The target is the KH type-2 domain of small ribosomal subunit protein uS3 from Pelobacter propionicus.

Target sequence: IRAFLKKRLYSSGISKIEIERAANKTKINIYTARPGLIIGKKGSEVETIKKELSNLTSKEIFINIIEVR

Starting nanobody (VHH), numbered sequentially along the chain: EVQLVESGGRLVRTGGSLRLSCAASGFTFSLYVMGWFRQAPGKEREVVAAILPRAQITTHASFVKGRFTISRDNAKNTVYLQMNSLKPEDTAVYYCAAIRDGDLESDNEYDYWGQGTQVTVSS

A model of the two together, with the target as the first chain:
């Protein structure tokens, strides 16, 4: 999961990725100076990322995007 | 007629917790991004958090530092803001807002706004 996210998001300017795992949920905190690049038009980029992650795990995926300076 | 009605704002002590609610009507709630903004006296209104139509995707402002969590219940047309570890700096009027498409952090792009609920954090 971490390697996939780094490869997918490297060009989008991420500074840190935190992954919090629980019994049936995985929460992913993405720290970026440019949240719009991660989210995409109408949320299209982040929805695609969520779908791809769901193919890698049976757990429910939560994505939280945090703007950093 | 679109309505966004915030509730839950009150006086709390530093370190306290508060949960804000925003009841929505008059539009297709499940298609909108919902956001919480705040404005302290003499300051510009700023985004606190936003939640996409799929409740599993959120944004939070960096000043939140994990203390606040936005959530939504599409069946009840309601968005929430759970606020923990409150500080005096969090004192502001908190606004609920809705946007169909656009920059989630730009208040001038949001389509609908509530009247606001006052949150006051005492030292």
């Amino acid at each position: 999961i971490r390697a996939f996210l780094k490869k997918r998001l490297y060009s989008s300017g991420i500074s840190k990725i935190e992954i919090e795992r629980a019994a049936n949920k995985t929460k992913i905190n993405i720290y970026t100076a440019r949240p719009g690049l991660i989210i995409g038009k109408k949320g299209s980029e982040v929805e695609t990322i969520k779908k791809e992650l769901s193919n890698l795990t049976s757990k429910e995926i939560f994505i939280n995007i945090i703007e950093v300076r | 007629e679109v309505q966004l009605v915030e509730s839950g704002g009150r006086l709390v002590r530093t370190g306290g917790s508060l949960r804000l609610s925003c009841a929505a009507s008059g539009f297709t709630f499940s298609l909108y991004v919902m956001g919480w903004f705040r404005q302290a006296p003499g300051k510009e209104r700023e985004v606190v958090a936003a939640i996409l139509p799929r409740a599993q995707i959120t944004t939070h402002a960096s000043f939140v530092k994990g203390r606040f969590t936005i959530s939504r219940d599409n069946a009840k047309n309601t968005v929430y803001l759970q606020m923990n570890s409150l500080k005096p700096e969090d004192t502001a009027v908190y606004y609920c807002a809705a946007i169909r498409d656009g920059d989630l952090e730009s208040d001038n792009e949001y389509d609908y706004w509530g009247q606001g609920t006052q949150v006051t954090v005492s030292s």

Every structure and every effect on binding described here comes from computation, with outcomes judged by an interface score and none measured in the laboratory.

The first candidate, p.Arg54Leu + p.Ile57Asp + p.Thr59Val + p.Leu104Lys, is predicted to bind far worse than the starting nanobody, which remains the current lead. In the lead's CDR2, Arg54 forms a salt bridge with target Glu47, Ile57 rests against target Val46, Glu47 and Lys50, and Thr59 lies on target Ile65. Leu104, in CDR3, only grazes target Ile39. The candidate cannot be placed reliably on the target. An aspartate beside target Val46 and Glu47 is a plausible liability, though four mutations share the result.

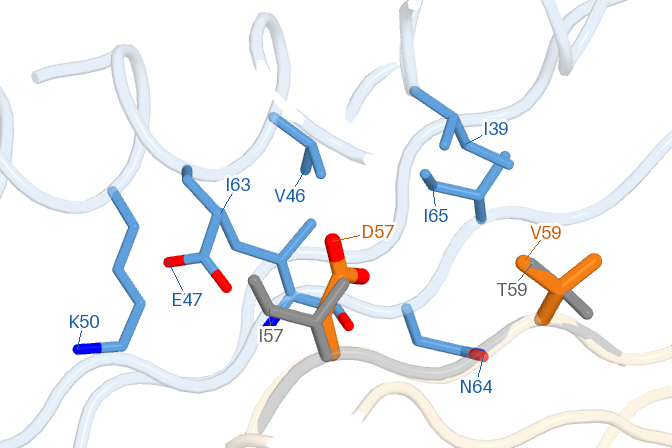
The sites of p.Ile57Asp + p.Thr59Val, overlaid on the lead's pose near target Val46, Glu47, Lys50 and Ile65, with old side chains gray, new ones orange and target residues blue. Only one of the repeated predictions is pictured each time, with dashes for its possible hydrogen bonds; the description keeps to bonds found in a majority of the models.

Candidate p.Leu52Tyr + p.Gln56Phe + p.Ile57Tyr + p.Thr58Val is far inferior by the score and is dropped. The lead's CDR2 pairs with a target strand through backbone hydrogen bonds, from Gln56 to target Ile63 and from Thr58 to target Ile63 and Ile65. These two binder residues also hydrogen-bond to target Glu60 and Asn64, respectively. No dependable pose emerges, but phenylalanine and valine lack polar side-chain groups, and three new aromatic rings may crowd the paired segment.

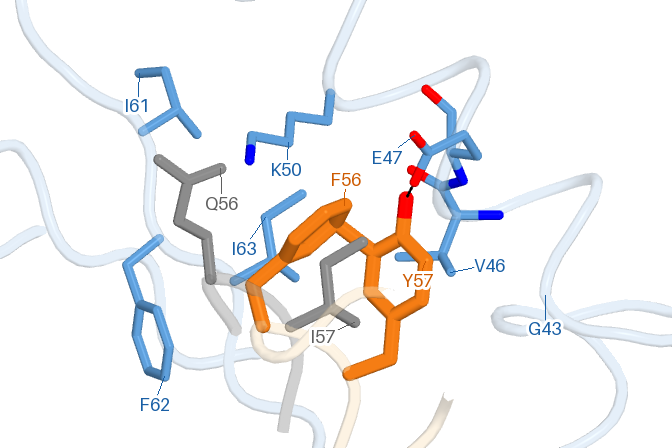
Binder mutations p.Ile57Tyr + p.Gln56Phe with target Val46, Glu47, Lys50 and Phe62.

With p.Leu52Tyr + p.Arg54Lys + p.Gln56Leu + p.Thr58Leu, predicted binding is far worse, and the current lead stands. Lysine preserves the charge at binder position 54, but the leucines cannot offer side-chain hydrogen bonds to target Glu60 and Asn64. Tyrosine also adds bulk where binder Leu52 brushes target Gly43 and Val46. Either change could matter, and the modelled complex is too uncertain to tell.

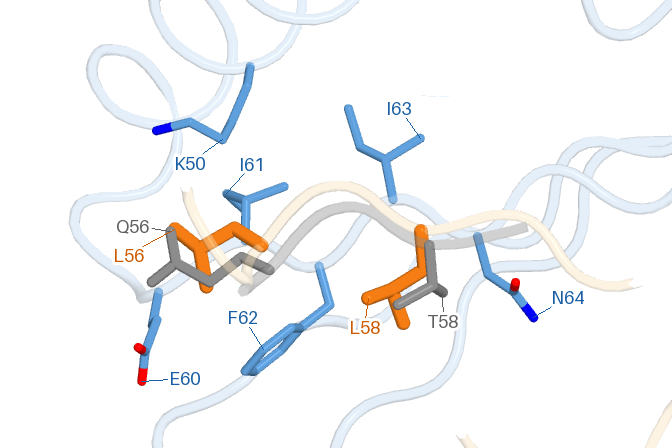
Binder mutations p.Gln56Leu + p.Thr58Leu beside target Glu60, Phe62, Ile63 and Asn64.

The combination p.Arg54His + p.Ile57Gln + p.Thr58Ser is much inferior by the score and is not kept. Its position on the target is unresolved. Serine retains the hydroxyl of binder Thr58, but a mostly neutral histidine is unlikely to keep the salt bridge to target Glu47. Glutamine also brings a polar amide to the spot where binder Ile57 covers target Val46, which may cost hydrophobic contact.

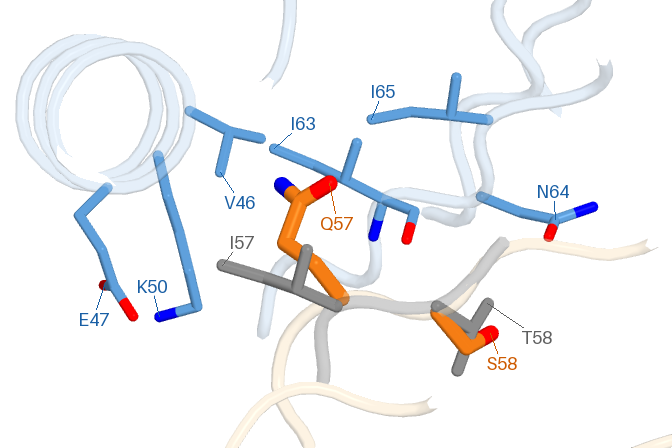
An overlay of p.Ile57Gln + p.Thr58Ser on the lead's pose, with target Val46, Glu47, Lys50 and Asn64.

On its own, p.Leu52Glu is predicted to bind far worse, so the leucine stays. Binder Leu52 makes only marginal contact with target Gly43 and Val46, yet the mutant has no credible binding geometry. Such light contacts do not explain so large a loss. One possibility is that a carboxylate is costly to shield from water here without a positive partner.

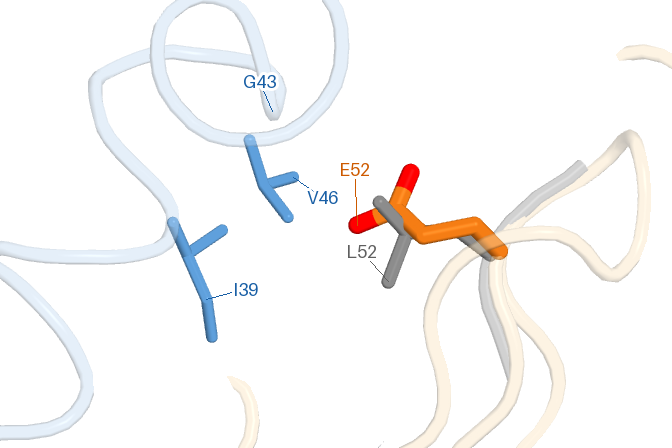
An overlay of p.Leu52Glu on the lead's pose, with target Ile39, Gly43 and Val46.

The single mutation p.Gln56Met is inferior by the score and is set aside. Besides its backbone pairing, binder Gln56 lies against target Lys50 and Phe62 and hydrogen-bonds to target Glu60. Methionine has a similar reach but no amide, which suggests that polarity matters here as well as shape. The mutant's own contacts cannot be assigned with confidence.

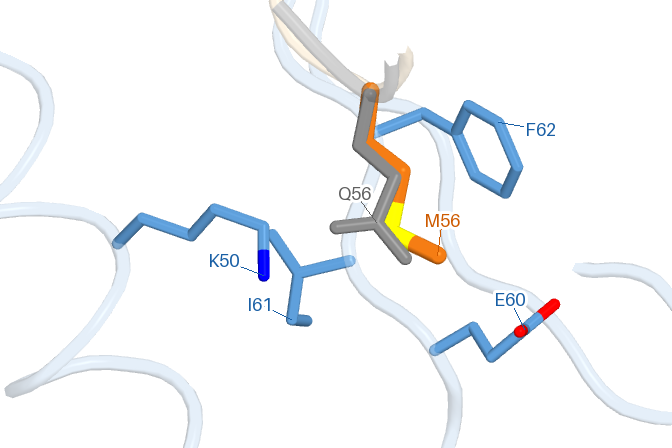
Binder mutation p.Gln56Met among target Lys50, Glu60, Ile61 and Phe62.

Candidate p.Leu52Ser + p.Ile57Gln + p.Thr59Gly + p.Glu105Gly is predicted to bind far worse, leaving the current lead unchanged. It removes the acid of binder Glu105 from near target Glu67, which should relieve repulsion. However, it also reduces the nonpolar surface that binder Leu52 and Ile57 present to target Val46, and deletes the side chain resting on target Ile65. These losses probably outweigh any relief, although there is no reliable pose to check.

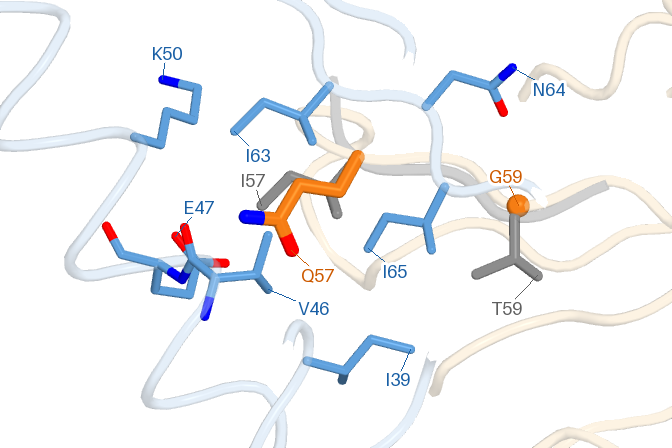
An overlay of p.Ile57Gln + p.Thr59Gly on the lead's pose, with target Val46, Glu47, Lys50 and Ile65.

The charge reversal p.Arg54Asp is superior by the score and becomes the current lead. Binder Arg54 forms a salt bridge with target Glu47 but sits close to the positive target Lys50. Asp54 switches partners, settling against that lysine and forming a salt bridge with it. The target offers both charges here, and pairing a short acid with its lysine appears to be the better fit.

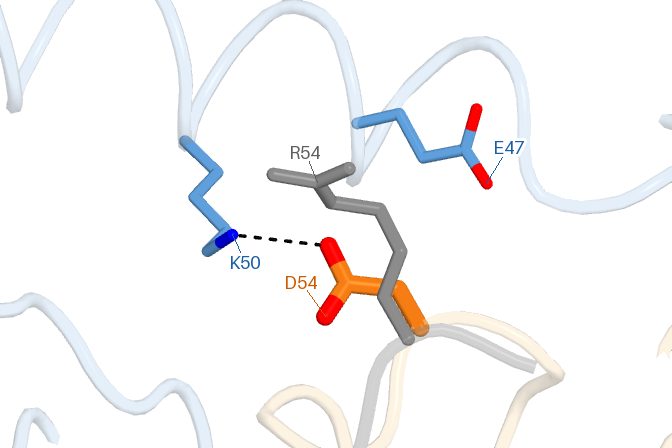
Binder mutation p.Arg54Asp with target Glu47 and Lys50.

Added to that lead, p.Val33Ala + p.Ala55Gly + p.Asp103Arg + p.Glu105Leu is predicted to bind better, and all four mutations are carried forward. Binder Glu105 lies against target Pro35 and the like-charged Glu67, whereas Leu105 contacts target Pro35 and Ile39. Trading repulsion for hydrophobic contact is the likeliest benefit, though it is not tested alone. Binder Gly55 just reaches target Phe62, and binder positions 33 and 103 have no persistent contact before or after.

Elsewhere, binder Leu52 now presses on target Gly43 and Glu47, and binder Asp54 comes near the like charge of that glutamate. Binder Asp54 and Gln56 lose their close packing with target Lys50, and binder Asp101 loses a hydrogen bond to the backbone of target Lys42.

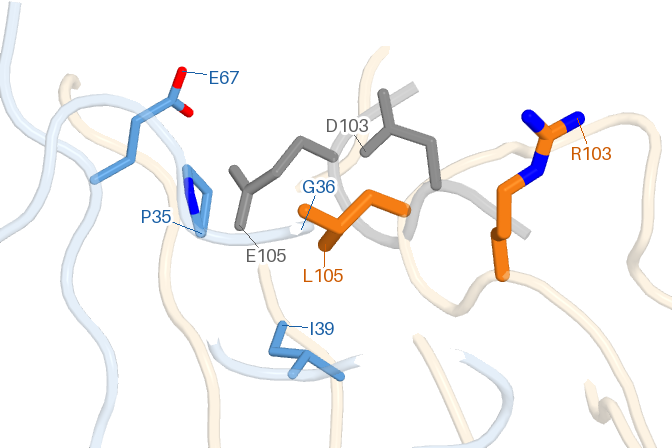
Binder mutations p.Glu105Leu + p.Asp103Arg with target Pro35, Gly36, Ile39 and Glu67.

By the score, p.Leu31Val + p.Ile57Asp + p.Gly102Val + p.Leu104Ile is far inferior to the current lead, and it is discarded. No trustworthy complex is obtained. Aspartate again replaces the hydrophobic side chain beside target Val46 and Glu47, while valine may restrict the loop where binder Gly102 forms a backbone hydrogen bond with target Lys42. The other sites seem less likely culprits, as binder Leu31 has no lasting contact and Leu104 only skims target Ile39.

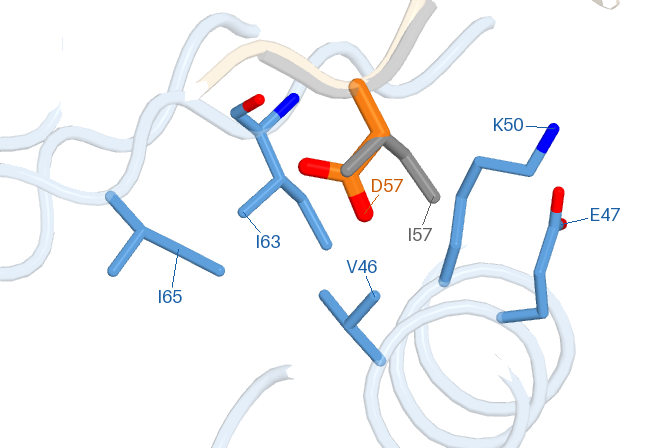
An overlay of p.Ile57Asp on the lead's pose, with target Val46, Glu47 and Lys50.

Candidate p.Arg100Ser + p.Leu104Val + p.Ser106Arg is superior by the score and takes over as the current lead. Although smaller than leucine, binder Val104 sits more fully against target Ile39. Binder Arg100 has a backbone hydrogen bond to target Lys42, which Ser100 touches only lightly, and binder Leu52 loses its packing with target Gly43. Neither residue at binder position 106 steadily engages the target. A closer fit at target Ile39 may outweigh the losses, but the three effects cannot be separated.

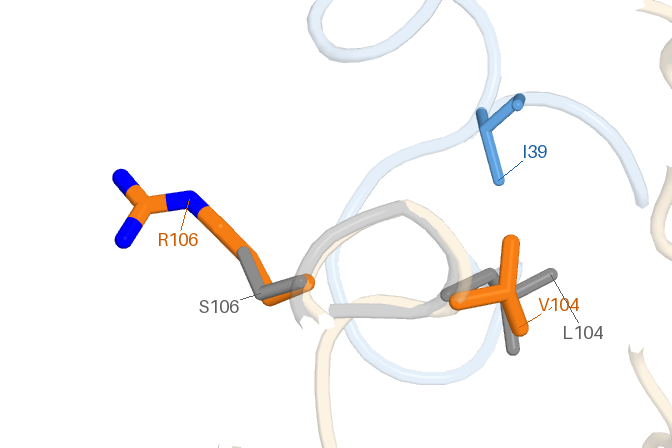
Binder mutations p.Leu104Val + p.Ser106Arg with target Ile39.

For p.Thr59Trp + p.Ser100Glu + p.Gly102Tyr, predicted binding is far worse, and the current lead is retained. In that lead, Thr59 contacts target Ile39 and Ile65 and hydrogen-bonds to the latter's backbone. Trp59 spreads over target Pro35, Ile65 and Glu67 without that bond. Likewise, binder Tyr102 leans on target Lys42 and Gly43 but lacks the glycine's backbone bond. Binder Glu100 finds no steady partner, and binder Ser62 and Val104 lose their packing with target Glu67 and Ile39, respectively. The large rings seem to gain contact at the expense of the existing fit.

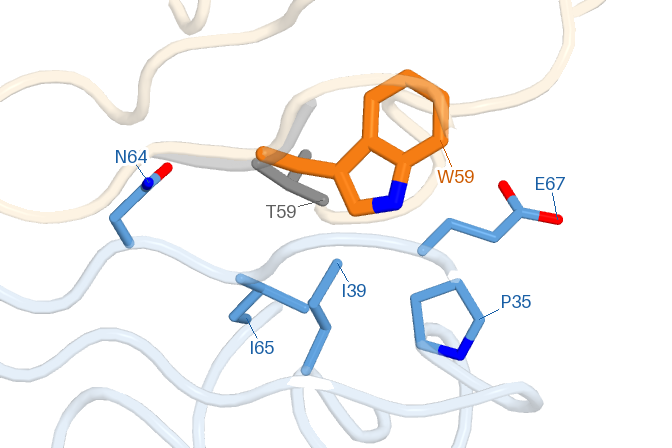
Binder mutation p.Thr59Trp with target Pro35, Ile39, Ile65 and Glu67.

Carrying p.Asp54Arg + p.Arg103Pro + p.Leu105Glu, the next candidate is predicted to bind far worse than the current lead and is dropped. It gives up the salt bridge from binder Asp54 to target Lys50 and returns an acid to the place where binder Leu105 covers target Pro35 and Ile39. Proline may also distort CDR3 where binder Arg103 grazes target Lys41. Without a reliable pose, the loss cannot be apportioned.

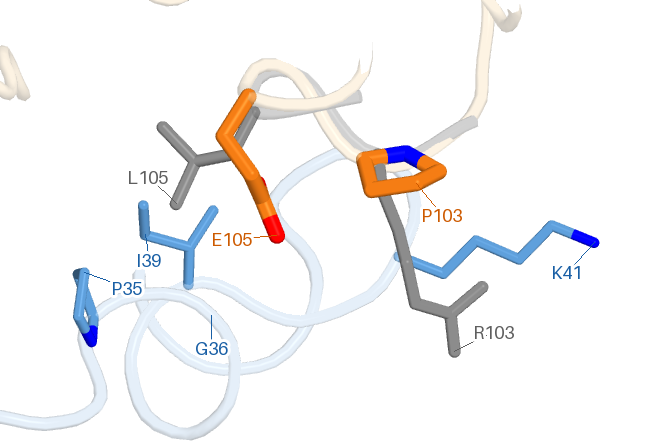
An overlay of p.Leu105Glu + p.Arg103Pro on the lead's pose, with target Pro35, Gly36, Ile39 and Lys41.

The set p.Gln56Asn + p.Arg106Pro + p.Asp111Leu is far inferior by the score and is not adopted. Binder Asn56 keeps the contact with target Phe62 and the backbone bond to target Ile63. It lacks the glutamine's hydrogen bonds to target Lys50 and Glu60, plausibly because it is one methylene shorter. Together with the methionine result, this suggests that binder position 56 needs both length and an amide. Binder Thr59 also loses its contact with target Ile39 and its bond to target Ile65, and binder Ser62 no longer rests on target Glu67. Binder positions 106 and 111 have no stable contacts in either design, but could affect the shape of CDR3.

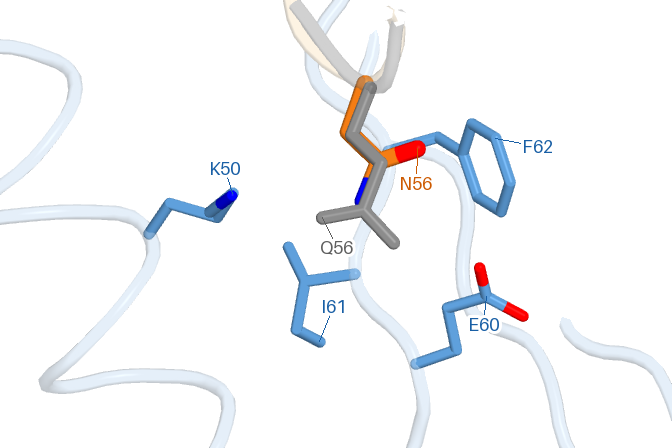
Binder mutation p.Gln56Asn with target Lys50, Glu60, Ile61 and Phe62.

Candidate p.Gln56Tyr + p.Gly102Phe + p.Leu105Phe is predicted to bind far worse, so the current lead holds. Binder Tyr56 still engages target Glu60, Phe62 and Ile63 but loses the hydrogen bond to target Lys50. Binder Phe102 exchanges the glycine's backbone bond for contact with target Lys42 and Gly43, and binder Phe105 keeps target Ile39 but not Pro35. Binder Thr59 and Ser62 suffer the same losses as in the asparagine candidate, hinting at a wider shift of the interface.

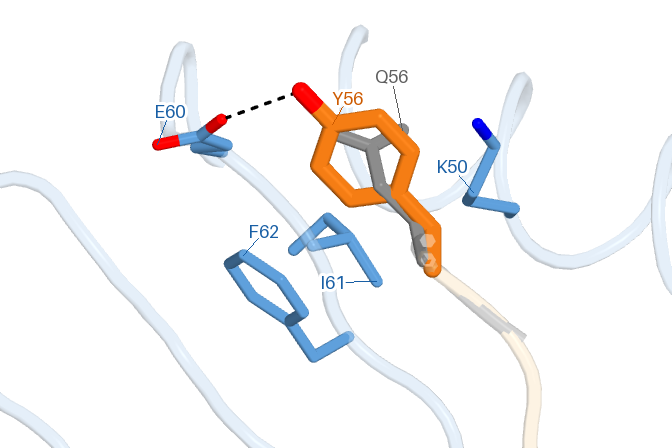
Binder mutation p.Gln56Tyr with target Lys50, Glu60, Ile61 and Phe62.

The combination p.Asp54Thr + p.Asp101Leu + p.Arg103Tyr + p.Leu105Arg is much inferior by the score and is not kept. Threonine cannot form the salt bridge to target Lys50, and arginine brings a charge to the nonpolar patch at target Pro35 and Ile39. Both seem likelier causes than replacing binder Asp101 and Arg103, which only brush the target's Lys41 and Lys42 loop, but the new contacts are too uncertain to confirm this.

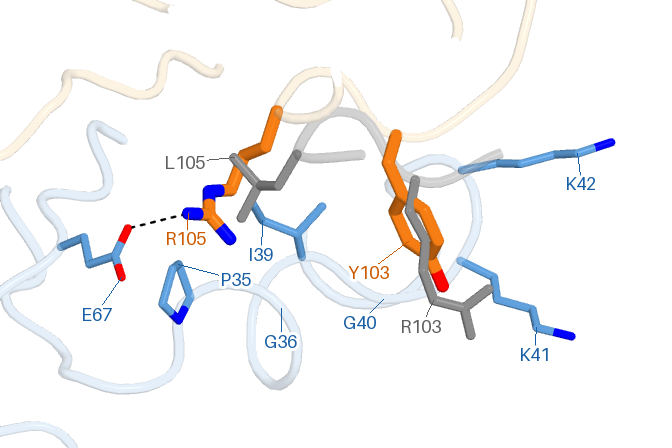
An overlay of p.Leu105Arg + p.Arg103Tyr on the lead's pose, with target Pro35, Ile39, Lys41, Lys42 and Glu67.

The best design overall carries p.Val33Ala + p.Arg54Asp + p.Ala55Gly + p.Arg100Ser + p.Asp103Arg + p.Leu104Val + p.Glu105Leu + p.Ser106Arg. It is predicted to bind far better than the starting nanobody, with moderate confidence in the modelled interface.

Final sequence: EVQLVESGGRLVRTGGSLRLSCAASGFTFSLYAMGWFRQAPGKEREVVAAILPDGQITTHASFVKGRFTISRDNAKNTVYLQMNSLKPEDTAVYYCAAISDGRVLRDNEYDYWGQGTQVTVSS

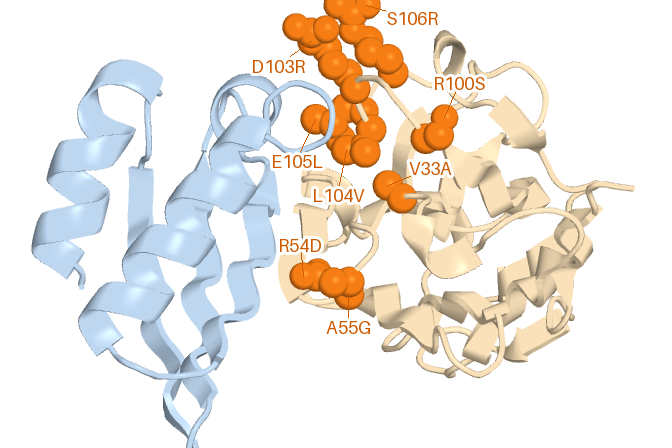
The whole final complex, with the target pale blue, the binder pale orange and the side chains that differ from the start as orange spheres.

Against this target, the predictions favor a binder whose backbone at Gln56, Thr58 and framework His60 pairs with the target strand from Ile63 to Glu67. Around that pairing, they favor aspartate at binder position 54 for target Lys50, glutamine at 56 to reach target Lys50 and Glu60, hydrophobic isoleucine at 57 against target Val46, and small, hydrogen-bonding threonines at 58 and 59. In CDR3, they favor glycine at 102 for the backbone bond to target Lys42, with aliphatic Val104 and Leu105 over the patch formed by target Ile39 and Pro35.

They disfavor an acid at binder position 52, methionine at 56, polar residues at 57, aromatic rings at 59 or 102, and either charge at 105. Only the findings at positions 52, 54 and 56 have support from single mutations, and the rest are inferred from combined mutations and modelled contacts.